# Designing a minibinder against a MobA-like NTP transferase domain

The target is a MobA-like NTP transferase domain-containing protein from Chloroflexota. The site is a largely nonpolar surface formed by helices and neighbouring loops.

Target sequence: MTSPPPLDDVVGIVLAGGRSSRFGADKLAVEVDARPLLHHALDAVAAVASRLIVVATPGAAPPLPADLEARVRVVHDPEPFGGPLVGLDAALAQAEAPIALVVAGDMPRMVPLVLRRLVATVGPGRPAVSLEVPGRIQPLPMALDVRTARPAATTVLERGGRALRDLLRELGAISIPAPVWLALDPAGATIVDIDRPADLDT

Starting binder, 78 residues: SPEELAARKKARIADFFKKQKDHPDEQAKFDAAKDDPEALAAVVLKFLQKTGQYKEFVRALKGNDPDGPFFAGDTDDQ

Predicted structure:
Amino acid sequence: MTSPPPLDDVVGIVLAGGRSSRFGADKLAVEVDARPLLHHALDAVAAVASRLIVVATPGAAPPLPADLEARVRVVHDPEPFGGPLVGLDAALAQAEAPIALVVAGDMPRMVPLVLRRLVATVGPGRPAVSLEVPGRIQPLPMALDVRTARPAATTVLERGGRALRDLLRELGAISIPAPVWLALDPAGATIVDIDRPADLDT
Amino acid sequence: SPEELAARKKARIADFFKKQKDHPDEQAKFDAAKDDPEALAAVVLKFLQKTGQYKEFVRALKGNDPDGPFFAGDTDDQ
């Protein structure tokens, strides 16, 4: 079964900047299944969003798949140690689509159907949508109404908030219930990220 | 493994709907949708809206494996 085409009204924002991984290497260049970790995240988002923004550390040239280079705009995080909202805010300023799909660059197993469900749930009264994980706040992946989220991100930063959860709170984010998105992704693979070298063996 | 986790969760979803004897229409909707992930997600959403059985459904998915990726750890702030 072929995947549906990517959506022109969605921009994918891949957060690939900020501090190095806990294992002391540039984890986004470490290979998973013979491809850089970042490529897996880019492929999943590219299945959903026609245009991509990669938020990168200043001076960095993130590894991009050759077939996606024309679709990617690199935005550099103006404060690489200032928390993830700063980089997202910079990307939202460059977003030219009404909906943003925001993911982390270290998520190698995102399921496009789950990402599409996030985007499809954004609408009137629902400017921010995330995935429910019982027992914790799971900010990424998220989908945002760009027109609403852009000034909200600025407001949160002005008040000293730097975490993605602060933006979600400001927007009154809702979450897709866990049983619903697990029907699309029974393994829960979408929310897995790579924090340690041992995680690469699973 | 991801494959083992997926198979286990699929089986738990199926088992949960098999036990919904007070909701035979929802059992039928599940049976029609179980091999189509998007259709299944829609069935699950409408079931939760109709019956309010969110906690029961989560408990069924959890089973005796509360430490799987679904319930483990805090989110990184990347």

The binder's helix 1 rests on target Pro186 and Ala187, helices 3 and 4 cover the target's Pro179 to Leu184 stretch, and the C-terminal loop reaches target Pro134. All structures and binding outcomes here are computed, not measured. Each design is made from, and compared with, the best so far, called the reference.

## The C-terminal loop and helix 1

What does serine in place of Asp77 do?

Prediction: The design is predicted to bind far more weakly. Asp77 only grazes target Pro84 and Arg165, yet with serine the binder has no reliable placement. Lost attraction to the arginine may contribute, but such faint contacts explain little.

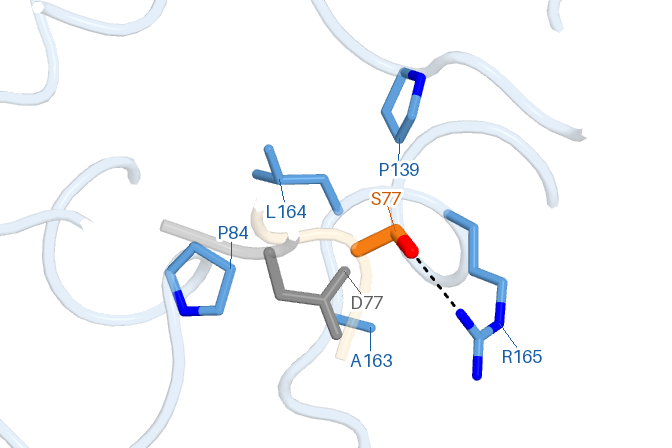
Serine (orange) in place of Asp77 (gray), with target residues in blue, including Pro84 and Arg165. Throughout, dashed lines are the polar contacts of just the one model drawn; some don't hold up in repeat predictions, and the text doesn't count them.

How does the binder fare with methionine in place of Phe71 and aspartate in place of Ala72?

Prediction: Much weaker binding is expected. Phe71 lies against target Pro134, Ala72 has no lasting contact, and the mutant's position is uncertain. Aromatic rings stack well on proline, so losing the ring may matter, but neither mutation is tested alone.

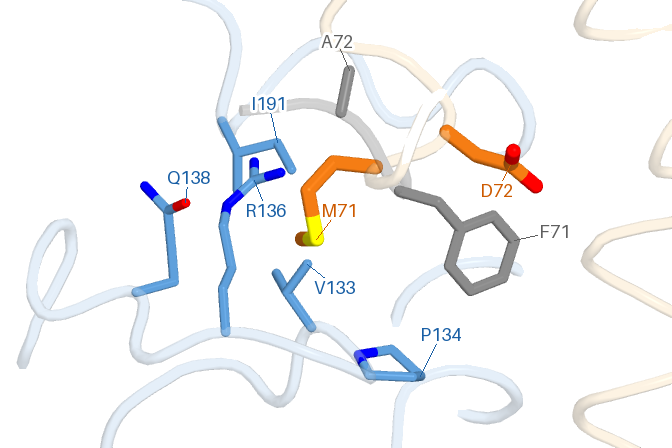
Methionine in place of Phe71 and aspartate in place of Ala72, overlaid on the reference pose near target Pro134 and Arg136.

What follows from isoleucine in place of Phe70 and aspartate in place of Thr75?

Prediction: This pair is predicted to bind far more weakly. Phe70 meets target Pro134, Ala178 and Leu182, while Thr75 brushes target Arg136 and Ile137. No dependable complex emerges afterwards, and either mutation could be responsible.

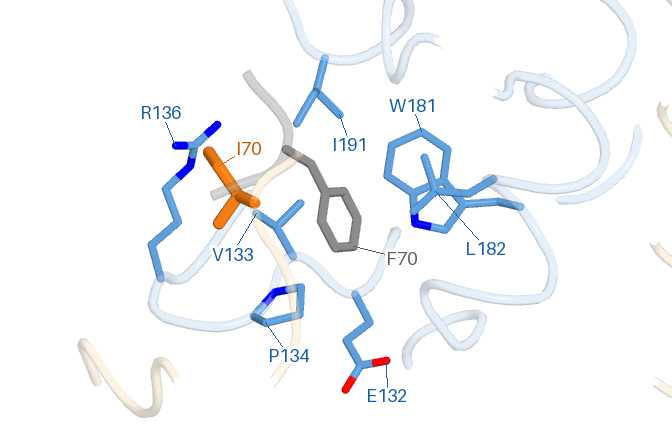
Isoleucine in place of Phe70, with target Pro134, Trp181 and Leu182.

Does asparagine in place of Gln78 matter?

Prediction: Modelled binding is much weaker. Gln78 only skims target Pro84, yet shortening it by one carbon leaves the binder without a convincing position. The contacts do not explain this.

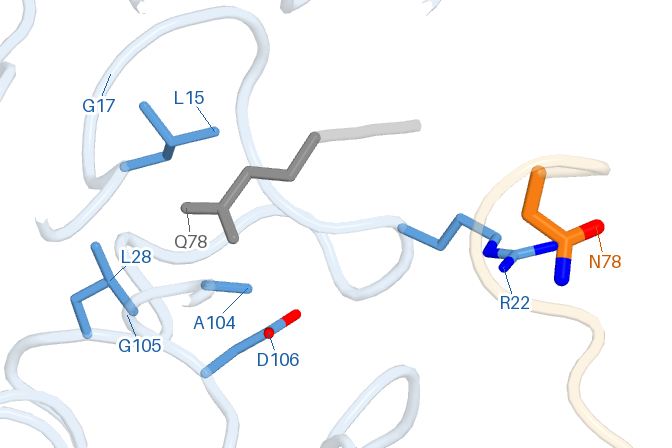
Asparagine in place of Gln78, overlaid on the reference pose, with target Arg22 and Asp106.

What about methionine in place of Ile13 with serine in place of Ala72?

Prediction: The binder is expected to hold far more weakly. Ile13 lightly touches target Leu182 and Ala183, Ala72 has no steady partner, and the mutant cannot be placed reliably. These sparse contacts offer no clear cause.

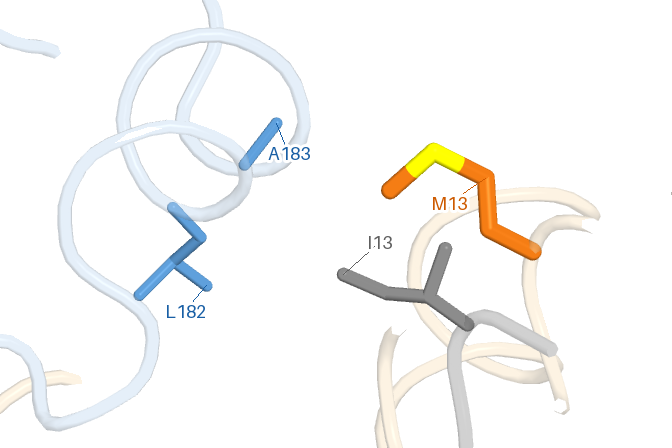
Methionine in place of Ile13, with target Leu182 and Ala183.

What happens with tyrosine in place of Ala6 and asparagine in place of Asp74?

Prediction: Predicted binding weakens sharply. Ala6 sits against target Pro186 and Ala187, and Asp74 grazes target Arg136. Tyrosine may be too bulky, but with paired mutations and an uncertain complex, that is conjecture. The starting binder remains the reference.

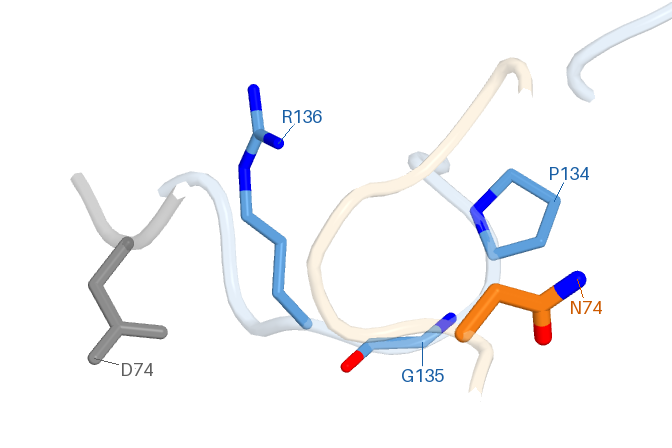
Asparagine in place of Asp74, overlaid on the reference pose beside target Pro134, Gly135 and Arg136.

## Helices 3 and 4 and the adjoining loop

What is the effect of aspartate in place of Ala42?

Prediction: The design is predicted to bind far more tightly and becomes the reference. Ala42, on helix 3, makes no lasting contact, whereas aspartate forms a salt bridge with target Arg117. Pairing opposite charges beside the nonpolar patch probably accounts for the gain.

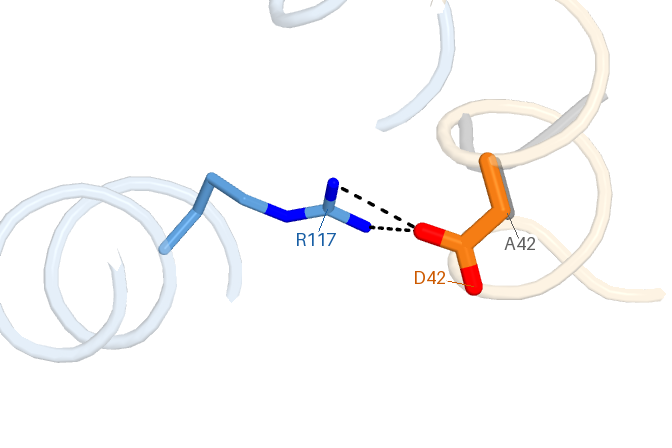
Aspartate in place of Ala42, with target Arg117.

How does leucine in place of Pro37 compare?

Prediction: It is expected to bind much more weakly. Pro37 rests against target Leu184, and the leucine design finds no trustworthy arrangement. Both side chains are nonpolar, so proline's compact shape, or its rigidity early in helix 3, may be what counts.

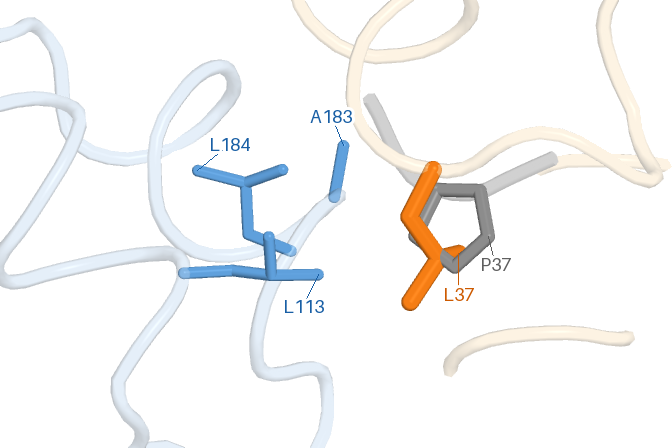
Leucine in place of Pro37, with target Leu113, Ala183 and Leu184.

What comes of methionine in place of Phe57 and alanine in place of Phe70?

Prediction: Tighter binding is predicted, and both mutations are carried forward. On helix 4, Met57 keeps the contact with target Pro179. Phe70 in the reference touches target Pro134 and Leu182, whereas Ala70 touches target Trp181 and Leu182. Binder Pro69 also settles against target Gly188, Ile191 and Val192. The smaller alanine may let the loop lie closer, though its share cannot be separated from methionine's.

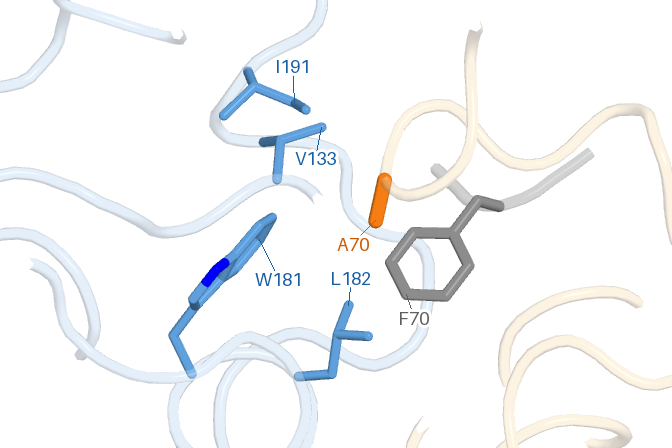
Alanine in place of Phe70, with the old binder overlaid on the new pose near target Trp181, Leu182 and Ile191.

What does methionine in place of Ala41 change?

Prediction: Computed binding becomes far weaker. Ala41 fits against target Leu184, and with methionine the binder's placement is doubtful. Helix 3 probably runs too close to the target here for a long side chain.

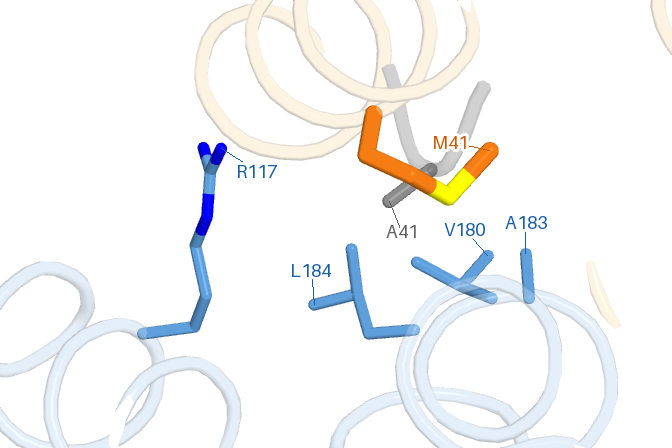
Methionine in place of Ala41, with target Arg117, Val180 and Leu184.

## Helices 1 and 3 and the C-terminal loop

How does aspartate in place of Ala6 affect binding?

Prediction: The design is predicted to bind more weakly. Aspartate keeps alanine's contact with target Pro186 but loses target Ala187, and binder Pro69 leaves target Ile191. A carboxylate is costly to strip of water, and this nonpolar spot likely offers little in return.

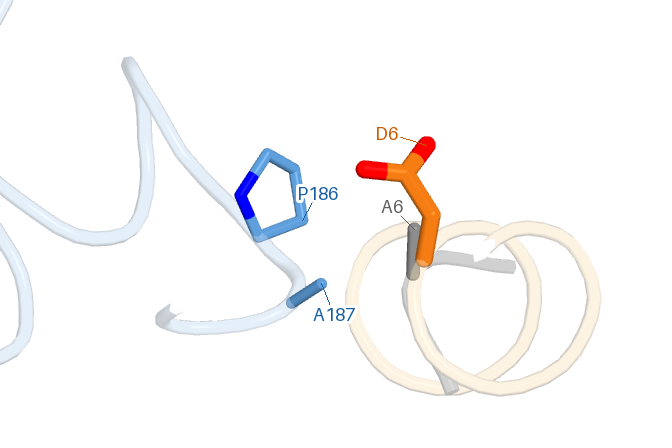
Aspartate in place of Ala6, with target Pro186 and Ala187.

What results from proline in place of Leu45 and tyrosine in place of Asp74?

Prediction: Much weaker binding is predicted, so the reference stands. Leu45 covers target Val180, but Pro45 only brushes target Leu182 as the binder shifts. Asp74 skims target Gly135 and Arg136, whereas Tyr74 lands on target Pro177. Proline lacks the backbone NH that a helix needs and may distort helix 3, though it is not tested alone.

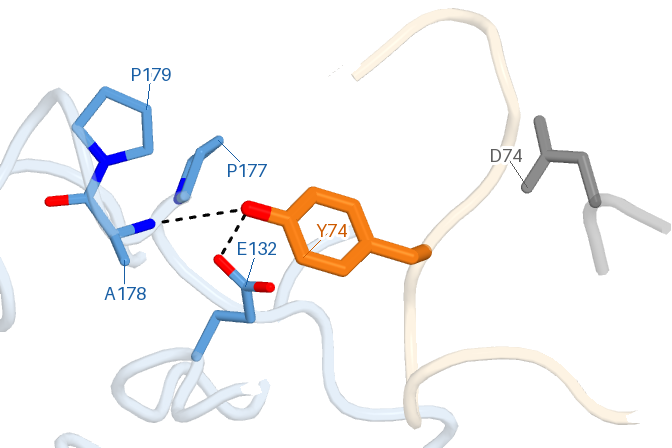
Tyrosine in place of Asp74, with the old binder overlaid on the new pose near target Glu132 and Pro177.

And aspartate in place of Gly68 with tyrosine in place of Asp74?

Prediction: This design is predicted to bind more tightly and becomes the reference. Tyr74 trades aspartate's faint contacts for packing against target Pro134. Asp68 grazes target Ala187, where glycine had no steady contact. Binder Lys9 gains a hydrogen bond to the backbone of target Pro186, while Ala70 loses target Trp181. A ring against proline plausibly helps, but either mutation may contribute. Since Tyr74 is tolerated here, Pro45 looks the likelier cause of the previous result.

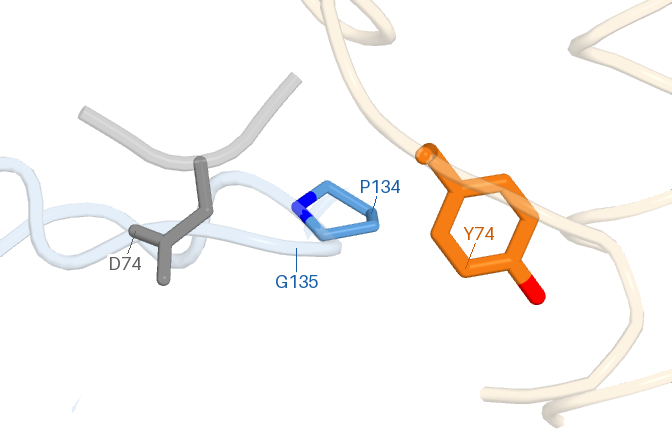
Tyrosine in place of Asp74, with the old binder overlaid on the new pose near target Pro134 and Gly135.

What does valine in place of Ala6 do?

Prediction: Expected binding is about the same, and the reference is kept. Like alanine, valine meets target Pro186 and Ala187, suggesting that a modest nonpolar group suffices. Binder Lys10 loses target Pro186, and Pro69 loses its backbone hydrogen bond to target Arg136, without evident net cost.

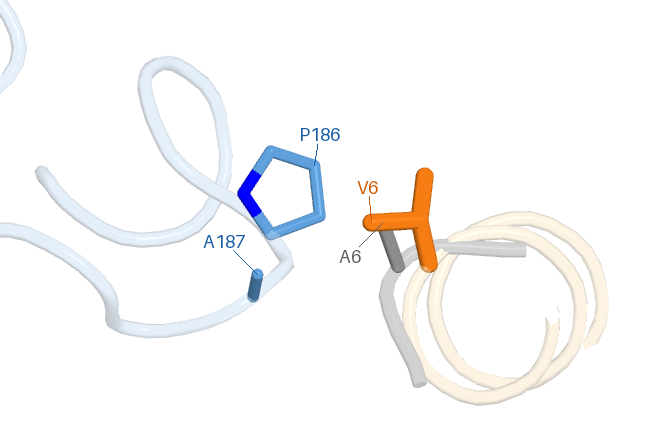
Valine in place of Ala6, with target Pro186 and Ala187.

How do tyrosine in place of Lys9 and glutamine in place of Asp68 fare?

Prediction: The design is predicted to bind about as tightly, and neither mutation is kept. Tyr9 lies against target Leu182, Ala183 and Pro186, and hydrogen bonds to the target backbone at Pro179 and Ala183, whereas lysine bonded at Pro186. Gln68 now makes that bond, replacing aspartate's light touch on target Ala187. Binder Ala70 regains target Trp181, and Tyr74 and Gln78 bond to the target backbone at Pro134 and Gly135, respectively. However, binder Ala6, Lys10 and Tyr54 lose target Ala187, Pro186 and Pro179, respectively. Gains and losses appear to cancel.

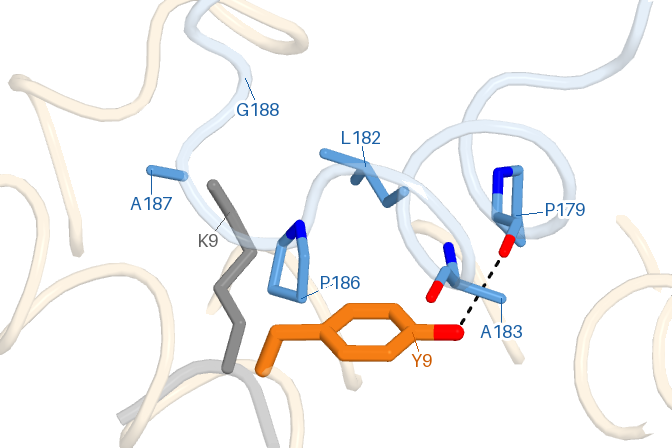
Tyrosine in place of Lys9, with target Pro179, Leu182, Ala183 and Pro186.

## The whole interface

The best design carries Asp42, Met57, Asp68, Ala70 and Tyr74. It is predicted to bind far more tightly than the starting binder, with a confidently modelled interface.

Final sequence: SPEELAARKKARIADFFKKQKDHPDEQAKFDAAKDDPEALADVVLKFLQKTGQYKEMVRALKGNDPDDPAFAGYTDDQ

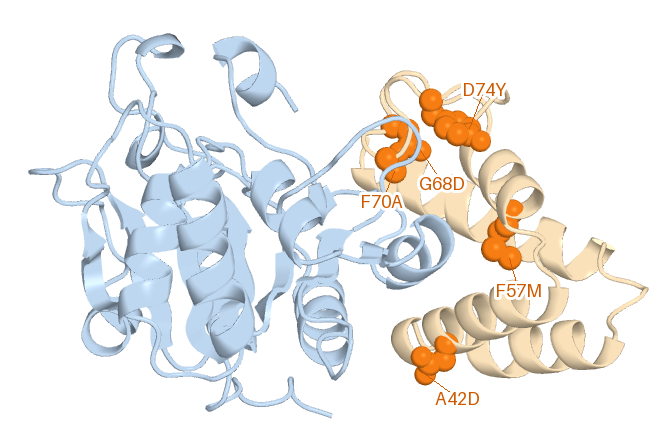
The final complex, with the target pale blue, the binder pale orange and side chains that differ from the start as orange spheres.

The predictions favor a nonpolar core with an acid at its edge. Binder Val44, Leu45, Leu48, Tyr54, Met57, Val58 and Leu61 cover the target's Pro179 and Val180, with Tyr54 also hydrogen bonding to target Glu132. Asp42, paired with target Arg117, is the only gain traced to a single mutation.

Where the helices approach the target closely, compact side chains are favored: proline at binder position 37, alanine at 41, and alanine or valine at 6. In the loop, the favored arrangement sets the rings of Phe71 and Tyr74 against target Pro134, with a small residue at 70 and Pro69 against target Ile191, although this evidence comes from paired mutations.

The predictions argue against a long side chain at binder position 41, leucine at 37, an acid at 6 and probably proline at 45. They also counsel care at Asp77 and Gln78, where small changes to the starting binder greatly weaken modelled binding despite faint contacts.